# Side-chain replacements in a minibinder against a Rhodobacterales Hint domain

The surface that the binder covers on its target, a Hedgehog/Intein (Hint) domain-containing protein from Rhodobacterales, combines helical segments with glycine-rich loops and mixes aromatic with acidic side chains. The binder is a 72-residue miniprotein that meets this surface with two helices. All structures and outcomes described here are computational predictions, not laboratory measurements.

Target sequence: MRPSQTGEPVKARAELNAQGFSLGSRILTMDGELPVEFLSPGDRIITRDSGVAELISIRAIRTRCEMVAVMGGSLGHNKPDDDAVVPADQGVFLRDWRADALRGTPRAVVPARELTDGEFIRSLGQQNVTLHILEFDAPHILYVDGMELATELPEPLPHAA

Starting binder: GLEAFEAEFERILELMEEGREFHEELLRRRGPKNPKESRRRTRAFLDRIFGARLAFFLAEFEEFLRRERRRQ

Predicted structure:
């Protein structure tokens, strides 16, 4: 087991409020790609992990958090399909060499801040933003701006507790 | 044992080469054209991605070697 990362208790979804989707983020749904602000409870959202999931609720929060710019194609395989901006704590699902590099696993969800390279994936610093929080019956991996983004980060990696 | 450490090191090197190739391709398309600056930026990228994993490996390997010397 890697010795890094905290032994903190599992955090509730609400305590991770720096996750979410800003205005104009395009979410893949059964009705096509829709801006996140156009979603309503009951909408059927396409997920990587479960096929289709029903949106239970959506709310917008205003918060101050670090934002990360992700240049089109910088995650490989034309992901994202155009330049995108996400919170630094937004979970990004990886299933290529990066998952093994960062976590030692074939697949991983990591916060966007861990993907920054100073050039193609860059911190924009702290910003006052409105984030849309989508609630489902379980965590899911959504298609957002052509990226695979998780609704929750996994439990923190073990670190000296 | 020693075989496990060798396998992990080989895996790290393979991943670093894959990351290097990926980053250099992005730089060719969307980055500076200066070869020295491109190499410098690729090294920084690899350090950012692999630094912690490599440091952890080296620490574990050094401890393994210390234990093997004491058993002699």
């Amino acid at each position: 087991m890697r010795p890094s990362q905290t032994g903190e208790p599992v955090k509730a979804r609400a305590e991770l409020n720096a996750q979410g989707f800003s205005l104009g983020s395009r979410i893949l749904t059964m009705d096509g790609e829709l801006p996140v602000e156009f979603l309503s409870p009951g909408d059927r959202i396409i997920t990587r992990d479960s096929g289709v999931a029903e949106l239970i609720s959506i709310r917008a929060i205003r918060t101050r958090c670090e934002m990360v710019a992700v240049m089109g194609g910088s995650l490989g395989h034309n992901k994202p399909d155009d330049d995108a901006v996400v919170p630094a704590d937004q979970g990004v699902f990886l299933r290529d060499w990066r998952a093994d590099a960062l976590r030692g696993t074939p697949r991983a969800v990591v916060p966007a801040r861990e993907l920054t390279d100073g050039e193609f994936i860059r911190s924009l610093g702290q910003q006052n933003v409105t984030l849309h929080i989508l609630e489902f019956d379980a965590p899911h991996i959504l298609y957002v701006d052509g990226m695979e983004l998780a609704t929750e980060l996994p439990e923190p990696l073990p670190h000296a507790a | 044992g020693l075989e496990a450490f060798e396998a992990e090191f080989e895996r790290i090197l393979e991943l670093m080469e894959e990351g290097r190739e990926f980053h250099e391709e992005l730089l060719r398309r969307r980055g500076p054209k200066n070869p020295k600056e491109s190499r410098r930026r690729t090294r920084a990228f690899l350090d950012r991605i692999f630094g912690a994993r490599l440091a952890f490996f080296l620490a574990e390997f050094e401890e393994f070697l210390r234990r093997e010397r004491r058993r002699q």

Initially, binder helix 1 runs across the target's Asp100, Trp97 and Phe120 to the loop around Gly72. Helix 2 meets the target's Glu119, Asp117, Trp97 and Asp100. Each round is made from, and compared with, the reference, meaning the best design so far.

## Round 1: R41H

Under R41H, the predicted affinity of the binder moves downward. Arg41, in binder helix 2, rests against the target's Glu119 and forms a salt bridge with it, whereas the histidine variant cannot be placed reliably on the target. Histidine is shorter and mostly neutral, so it probably cannot sustain that pairing. The starting design remains the reference.

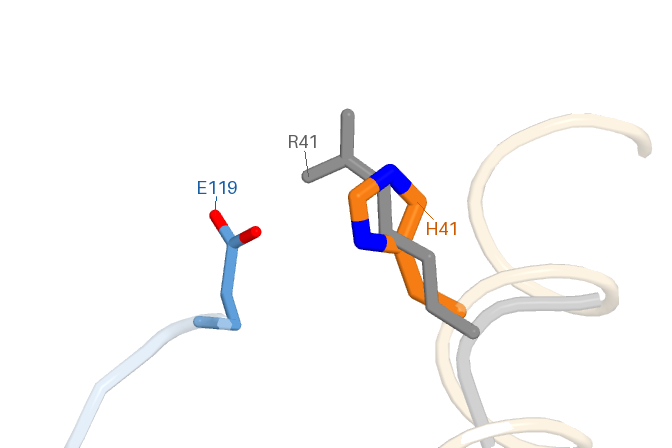
R41H is shown near target Glu119, with the old side chain in gray, the new one in orange and target residues in blue. These views use one predicted model apiece and draw its polar contacts as dashes; the text follows the consensus of the predictions, so the two can differ.

## Round 2: F22L

The modeled complex suggests that F22L leaves binding about unchanged. Phe22, in binder helix 1, touches the target's Leu75, Gly76, Trp97 and Arg98, while leucine retains only Gly76. Elsewhere, binder Leu26 reaches target Met71 and binder Arg30 gains a salt bridge with target Asp83, which may offset the loss. The replacement is not kept.

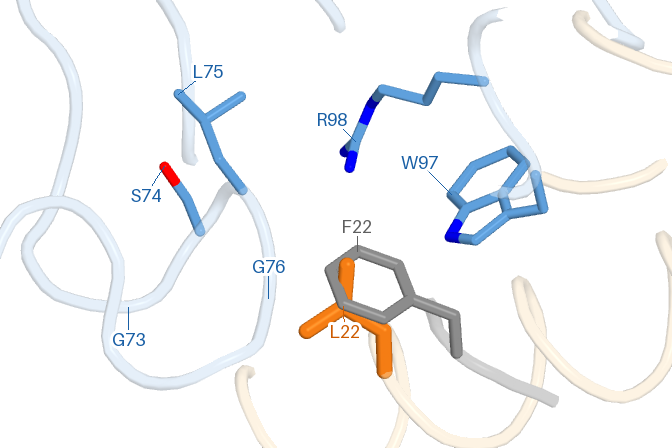
F22L is shown with target residues Gly73 to Gly76, Trp97 and Arg98.

## Round 3: L26E

With L26E, the binder is predicted to bind far better. Leu26, in helix 1, lies against the target's Ser74 and Phe120, and glutamate keeps only Phe120. Binder Ser38 now touches and hydrogen-bonds to target Glu119, and binder Arg41 shifts its packing from Glu119 to Gly118 while keeping its salt bridge. Binder Phe22 loses target Gly76, and binder Phe45 loses target Trp97.

Glu26 shows no polar partner on the target, so its own contacts do not explain the gain. A charged side chain at this loop edge may favor a slightly different seating of the helices. L26E is carried into the new reference.

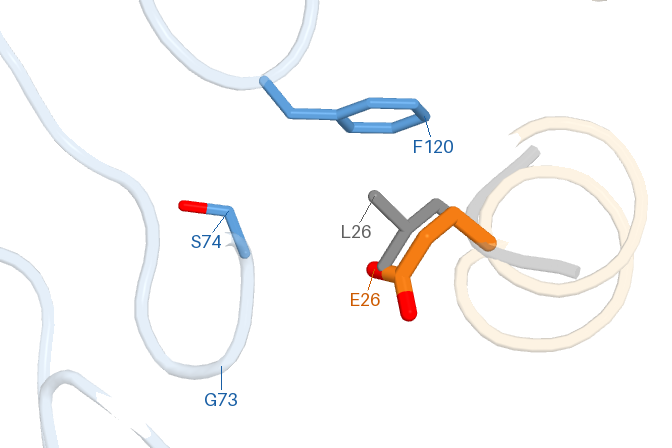
L26E is shown with target Gly73, Ser74 and Phe120.

## Round 4: R30K

For R30K, the prediction is much weaker binding than the reference. Arg30, in binder helix 1, contacts the target's Met71 and Phe120 and donates a hydrogen bond to the Gly72 backbone. The lysine variant yields no dependable complex. Lysine is also positive and can donate such a bond, so the contacts leave this drop unexplained. Arg30 stays.

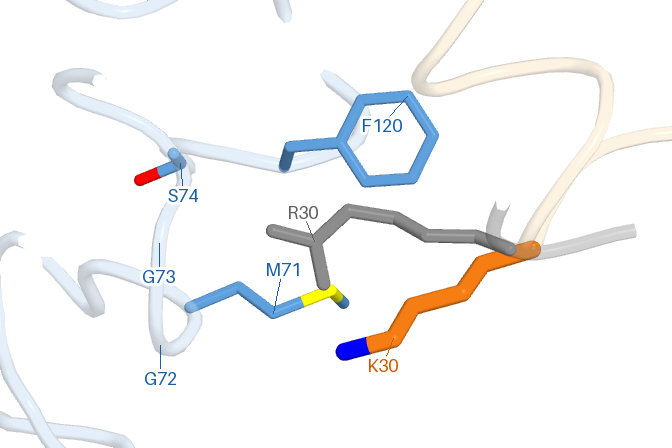
R30K is shown with target residues Met71 to Ser74 and Phe120.

## Round 5: F22H

Introducing F22H is expected to give much looser binding. In the reference, binder Phe22 lies against the target's Trp97 and Arg98; with histidine, the binder's position becomes uncertain. Since leucine was tolerated in the starting design, nonpolar character probably matters more here than a ring. The reference is unchanged.

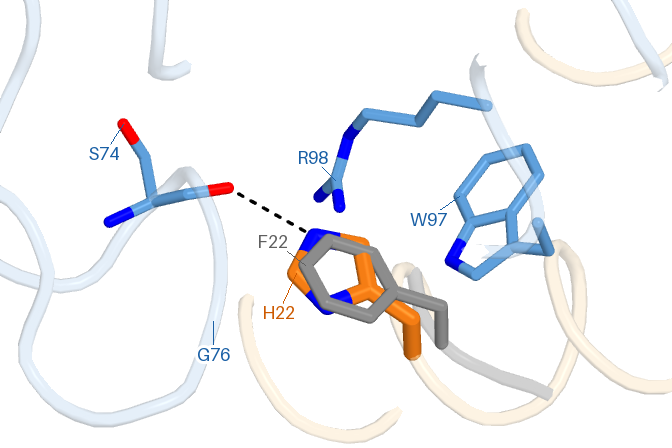
F22H is shown with target Ser74, Gly76, Trp97 and Arg98.

## Round 6: T42P and F56R

Under T42P and F56R together, predicted affinity falls sharply. Both sit in binder helix 2, where Thr42 touches the target's Glu119 and Phe120 and Phe56 has no consistent target partner. No reliable binding mode emerges for the variant. Proline may distort the helix, but the paired replacements cannot be judged separately. Neither is kept.

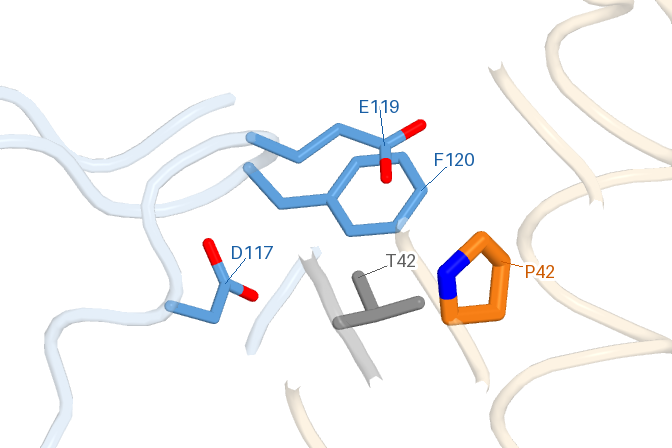
T42P is shown with target Asp117, Glu119 and Phe120.

## Round 7: S38A

The modeled complex suggests that S38A greatly loosens binding. Ser38, in binder helix 2, touches and hydrogen-bonds to the target's Glu119, and the alanine variant has no well-defined placement. Only a hydroxyl is removed, which suggests that this bond to the acidic loop matters. Serine is retained.

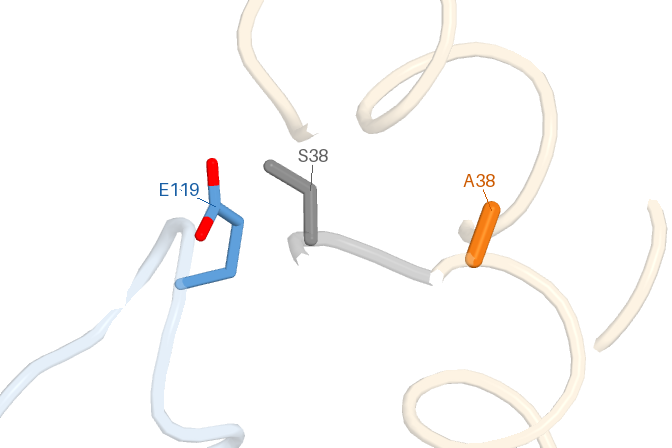
S38A, laid onto the earlier design's pose, is shown with target Glu119.

## Round 8: E18R

With E18R, the binder is predicted to bind far worse. Glu18, in helix 1, rests against the target's Trp97, and the arginine variant does not dock convincingly. The charge reversal may be unfavorable near the target's Arg98, although Glu18 shows no salt bridge to it. The replacement is discarded.

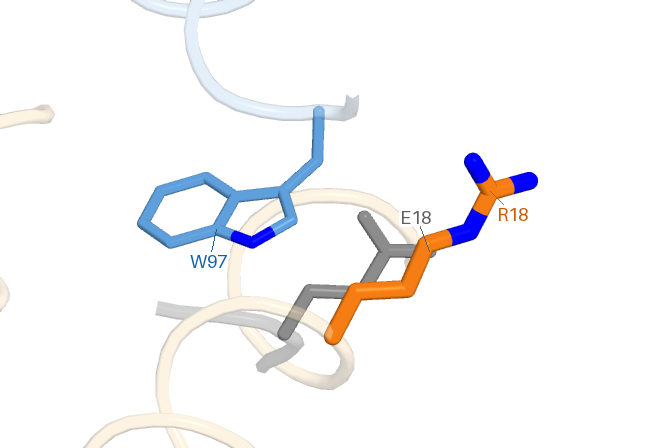
E18R is shown with target Trp97.

## Round 9: E26F

For E26F, computed binding is much weaker than in the reference. Binder Glu26 contacts the target's Phe120, which might seem a natural partner for another ring, yet the phenylalanine variant cannot be positioned with confidence. Together with the earlier leucine result, this suggests that added hydrophobicity does not help here. Glu26 stays.

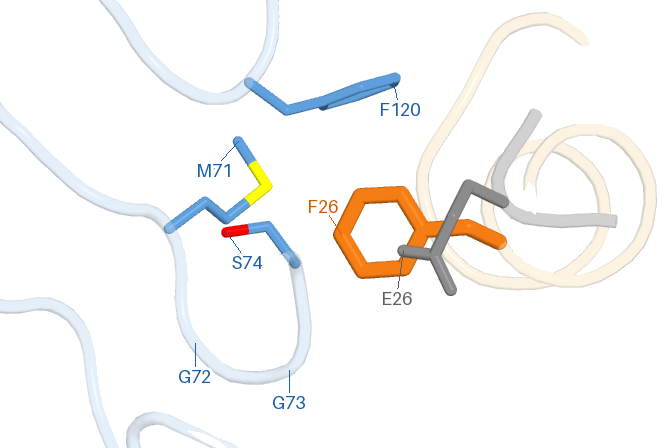
E26F is shown with target residues Met71 to Ser74 and Phe120.

## Round 10: E26Y

Introducing E26Y is expected to loosen binding greatly. The contact of binder Glu26 with target Phe120 again gives way to an unresolved complex. A hydroxyl does not make the ring acceptable, so bulk or the loss of negative charge may be responsible. The reference stands.

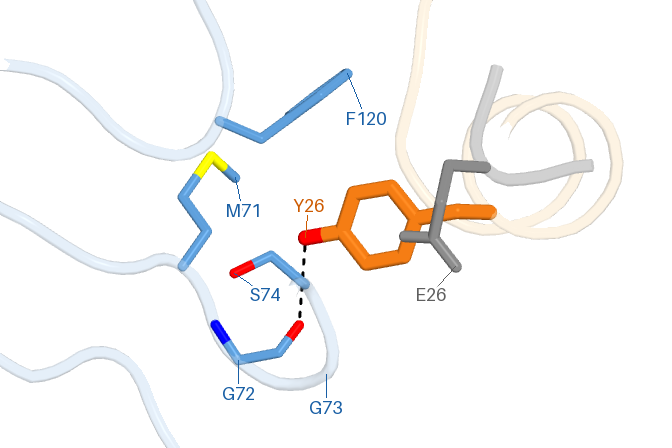
E26Y is shown with target residues Met71 to Ser74 and Phe120.

## Round 11: T42H

Under T42H, predicted affinity drops steeply. Binder Thr42 fits against the target's Glu119 and Phe120, while the histidine variant has no trustworthy placement. An imidazole ring may be too large where helix 2 passes this loop. Threonine is kept.

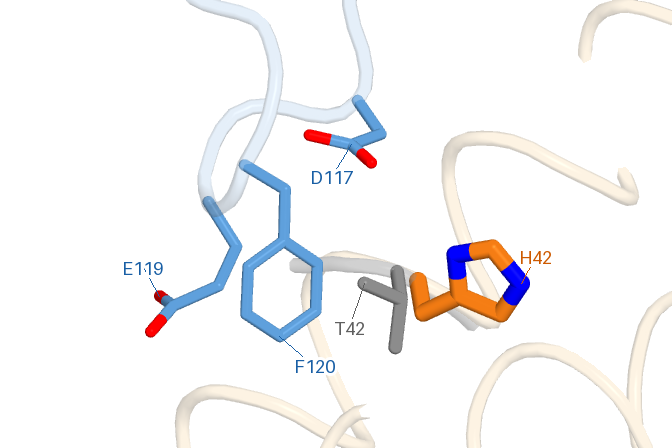
T42H is shown with target Asp117, Glu119 and Phe120.

## Round 12: R41H

Modeling suggests that R41H, now made alongside Glu26, greatly loosens binding. Binder Arg41 touches the target's Gly118 and forms a salt bridge with Glu119, and histidine again leaves the complex undefined. A loss in both backgrounds supports the need for a long, positive side chain here. Arg41 stays.

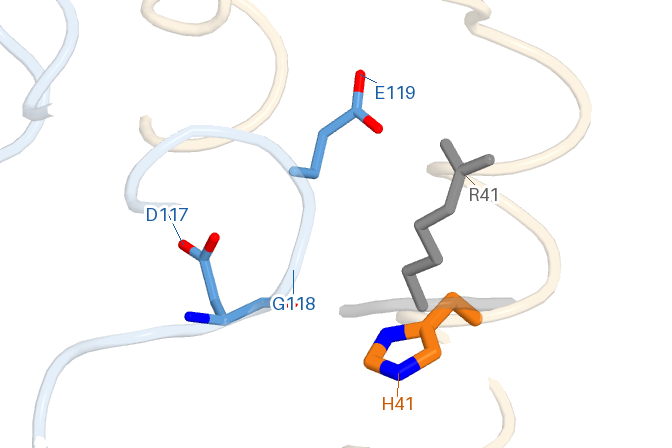
R41H, laid onto the earlier design's pose, is shown with target Asp117, Gly118 and Glu119.

## Round 13: E26Y and F45V

With E26Y and F45V, the binder is predicted to bind far worse. Binder Glu26 contacts target Phe120, and Phe45, in helix 2, covers the target's Leu115, Thr116 and Asp117. The variant finds no dependable position. Valine would cover less surface, but E26Y alone already causes a large drop, so the effect of F45V is unknown. Both are discarded.

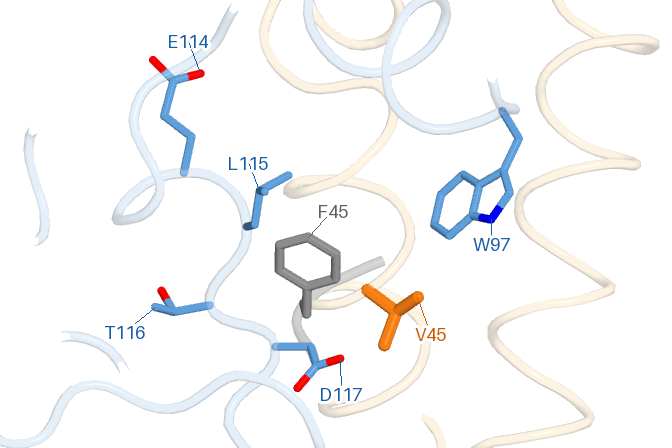
F45V, laid onto the earlier design's pose, is shown with target Trp97 and Glu114 to Asp117.

## Round 14: E26M and I49L

For E26M with I49L, the prediction is much weaker binding. In the reference, binder Glu26 meets target Phe120 and Ile49, in helix 2, meets target Leu102; the variant's placement is unreliable. The result fits the poor showing of uncharged residues at position 26, but the altered branching at position 49 could also contribute. Neither is kept.

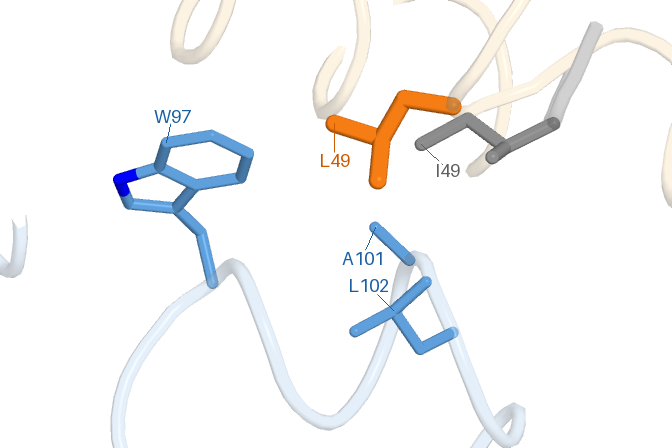
I49L is shown with target Trp97, Ala101 and Leu102.

## Round 15: G19M

Introducing G19M is expected to give far looser binding. Gly19, in binder helix 1, only grazes the target's Trp97, and the methionine variant forms no convincing complex. Having no side chain, glycine may leave room that the tryptophan needs and that methionine would crowd. Glycine is retained.

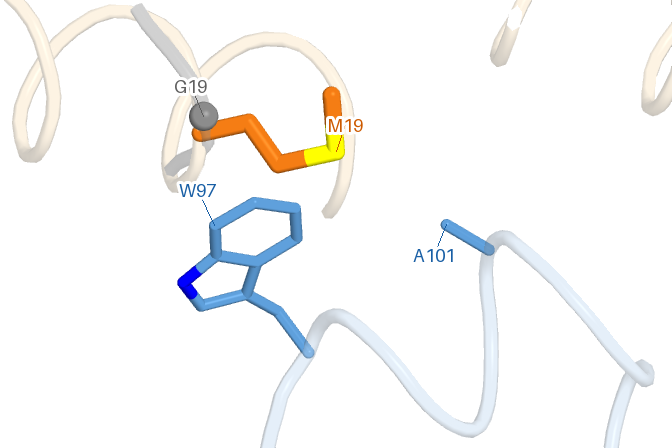
G19M is shown with target Trp97 and Ala101.

## Round 16: L15S and R30K

Under L15S and R30K together, predicted affinity moves upward. In binder helix 1, Ser15 keeps the contacts of leucine with the target's Trp97 and Asp100 and adds a hydrogen bond to Asp100. Lys30 reproduces those of arginine with target Met71, Phe120 and the Gly72 backbone. Binder Phe22 gains target Ser74 and Gly76, binder Ile49 gains target Ala101, and binder Arg11 loses its salt bridge with Asp100.

R30K alone was strongly unfavorable in the same reference, so L15S makes the difference between those variants, plausibly because a hydroxyl suits the target's carboxylate better than leucine does. Whether lysine helps alongside Ser15 is untested. Both replacements enter the new reference.

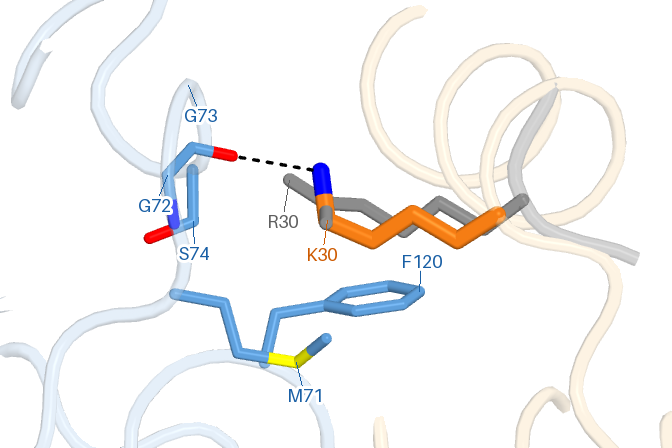
R30K is shown with target residues Met71 to Ser74 and Phe120.

## Round 17: F22G

Modeling suggests that F22G greatly loosens binding. Binder Phe22 now spans the target's Ser74, Gly76 and Trp97, and the glycine variant has no settled placement. Glycine removes that nonpolar cover and may also destabilize helix 1. With the leucine and histidine results, this points to a sizable hydrophobic residue here. Phe22 stays.

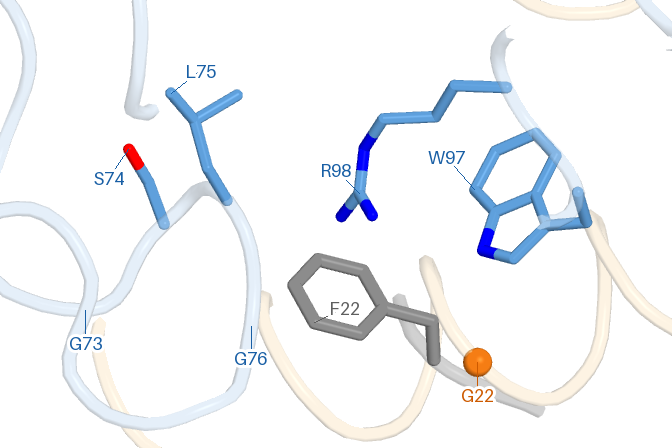
F22G is shown with target residues Gly73 to Gly76, Trp97 and Arg98.

## Round 18: H23Y

With H23Y, the binder is predicted to bind better. His23, in helix 1, touches only the target's Phe120. Tyrosine keeps that contact, reaches target Trp97 and Asp117, and hydrogen-bonds to Asp117. Its longer ring appears to link the target's aromatic residues while offering a hydroxyl to the nearby carboxylate. H23Y is carried forward.

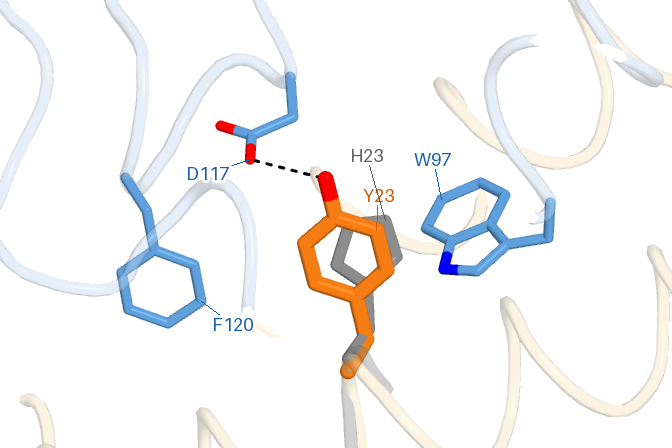
H23Y is shown with target Trp97, Asp117 and Phe120.

## The resulting design

The best design overall carries L15S, H23Y, L26E and R30K. It is predicted to bind far better than the starting binder, with a confidently modeled interface.

Final binder: GLEAFEAEFERILESMEEGREFYEEELRRKGPKNPKESRRRTRAFLDRIFGARLAFFLAEFEEFLRRERRRQ

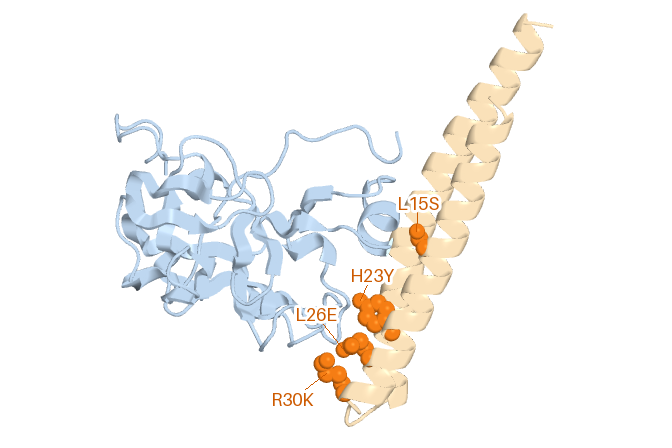
The whole final complex is shown with the target in pale blue, the binder in pale orange and the side chains that differ from the start as orange spheres.

## What the target favors

The predictions favor an interface centered on the target's Trp97 and Phe120. Binder position 22 suits a sizable nonpolar side chain, and position 23 suits tyrosine, which reaches both rings. In helix 2, Phe45, Leu46, Ile49 and Phe50 add nonpolar cover over the target's Trp97, Ala101, Leu102 and Leu115 to Asp117, although none is tested by a single replacement.

Around this center, the models favor hydrogen-bond donors and positive charges facing the target's acidic residues. Binder Ser38 and Arg41 engage Glu119, Tyr23 engages Asp117, and Ser15 and Arg53 engage Asp100. Position 30 bonds to the target's Gly72 backbone with either arginine or lysine, but lysine fares well only alongside Ser15. Position 26 does best with glutamate, despite its aromatic neighbor on the target.

The predictions argue against hydrophobic or aromatic residues at binder position 26, histidine or glycine at 22, and arginine at 18. They also disfavor added bulk at the close-fitting positions 19 and 42, and any loss of the serine hydroxyl or arginine charge that faces the target's Glu119.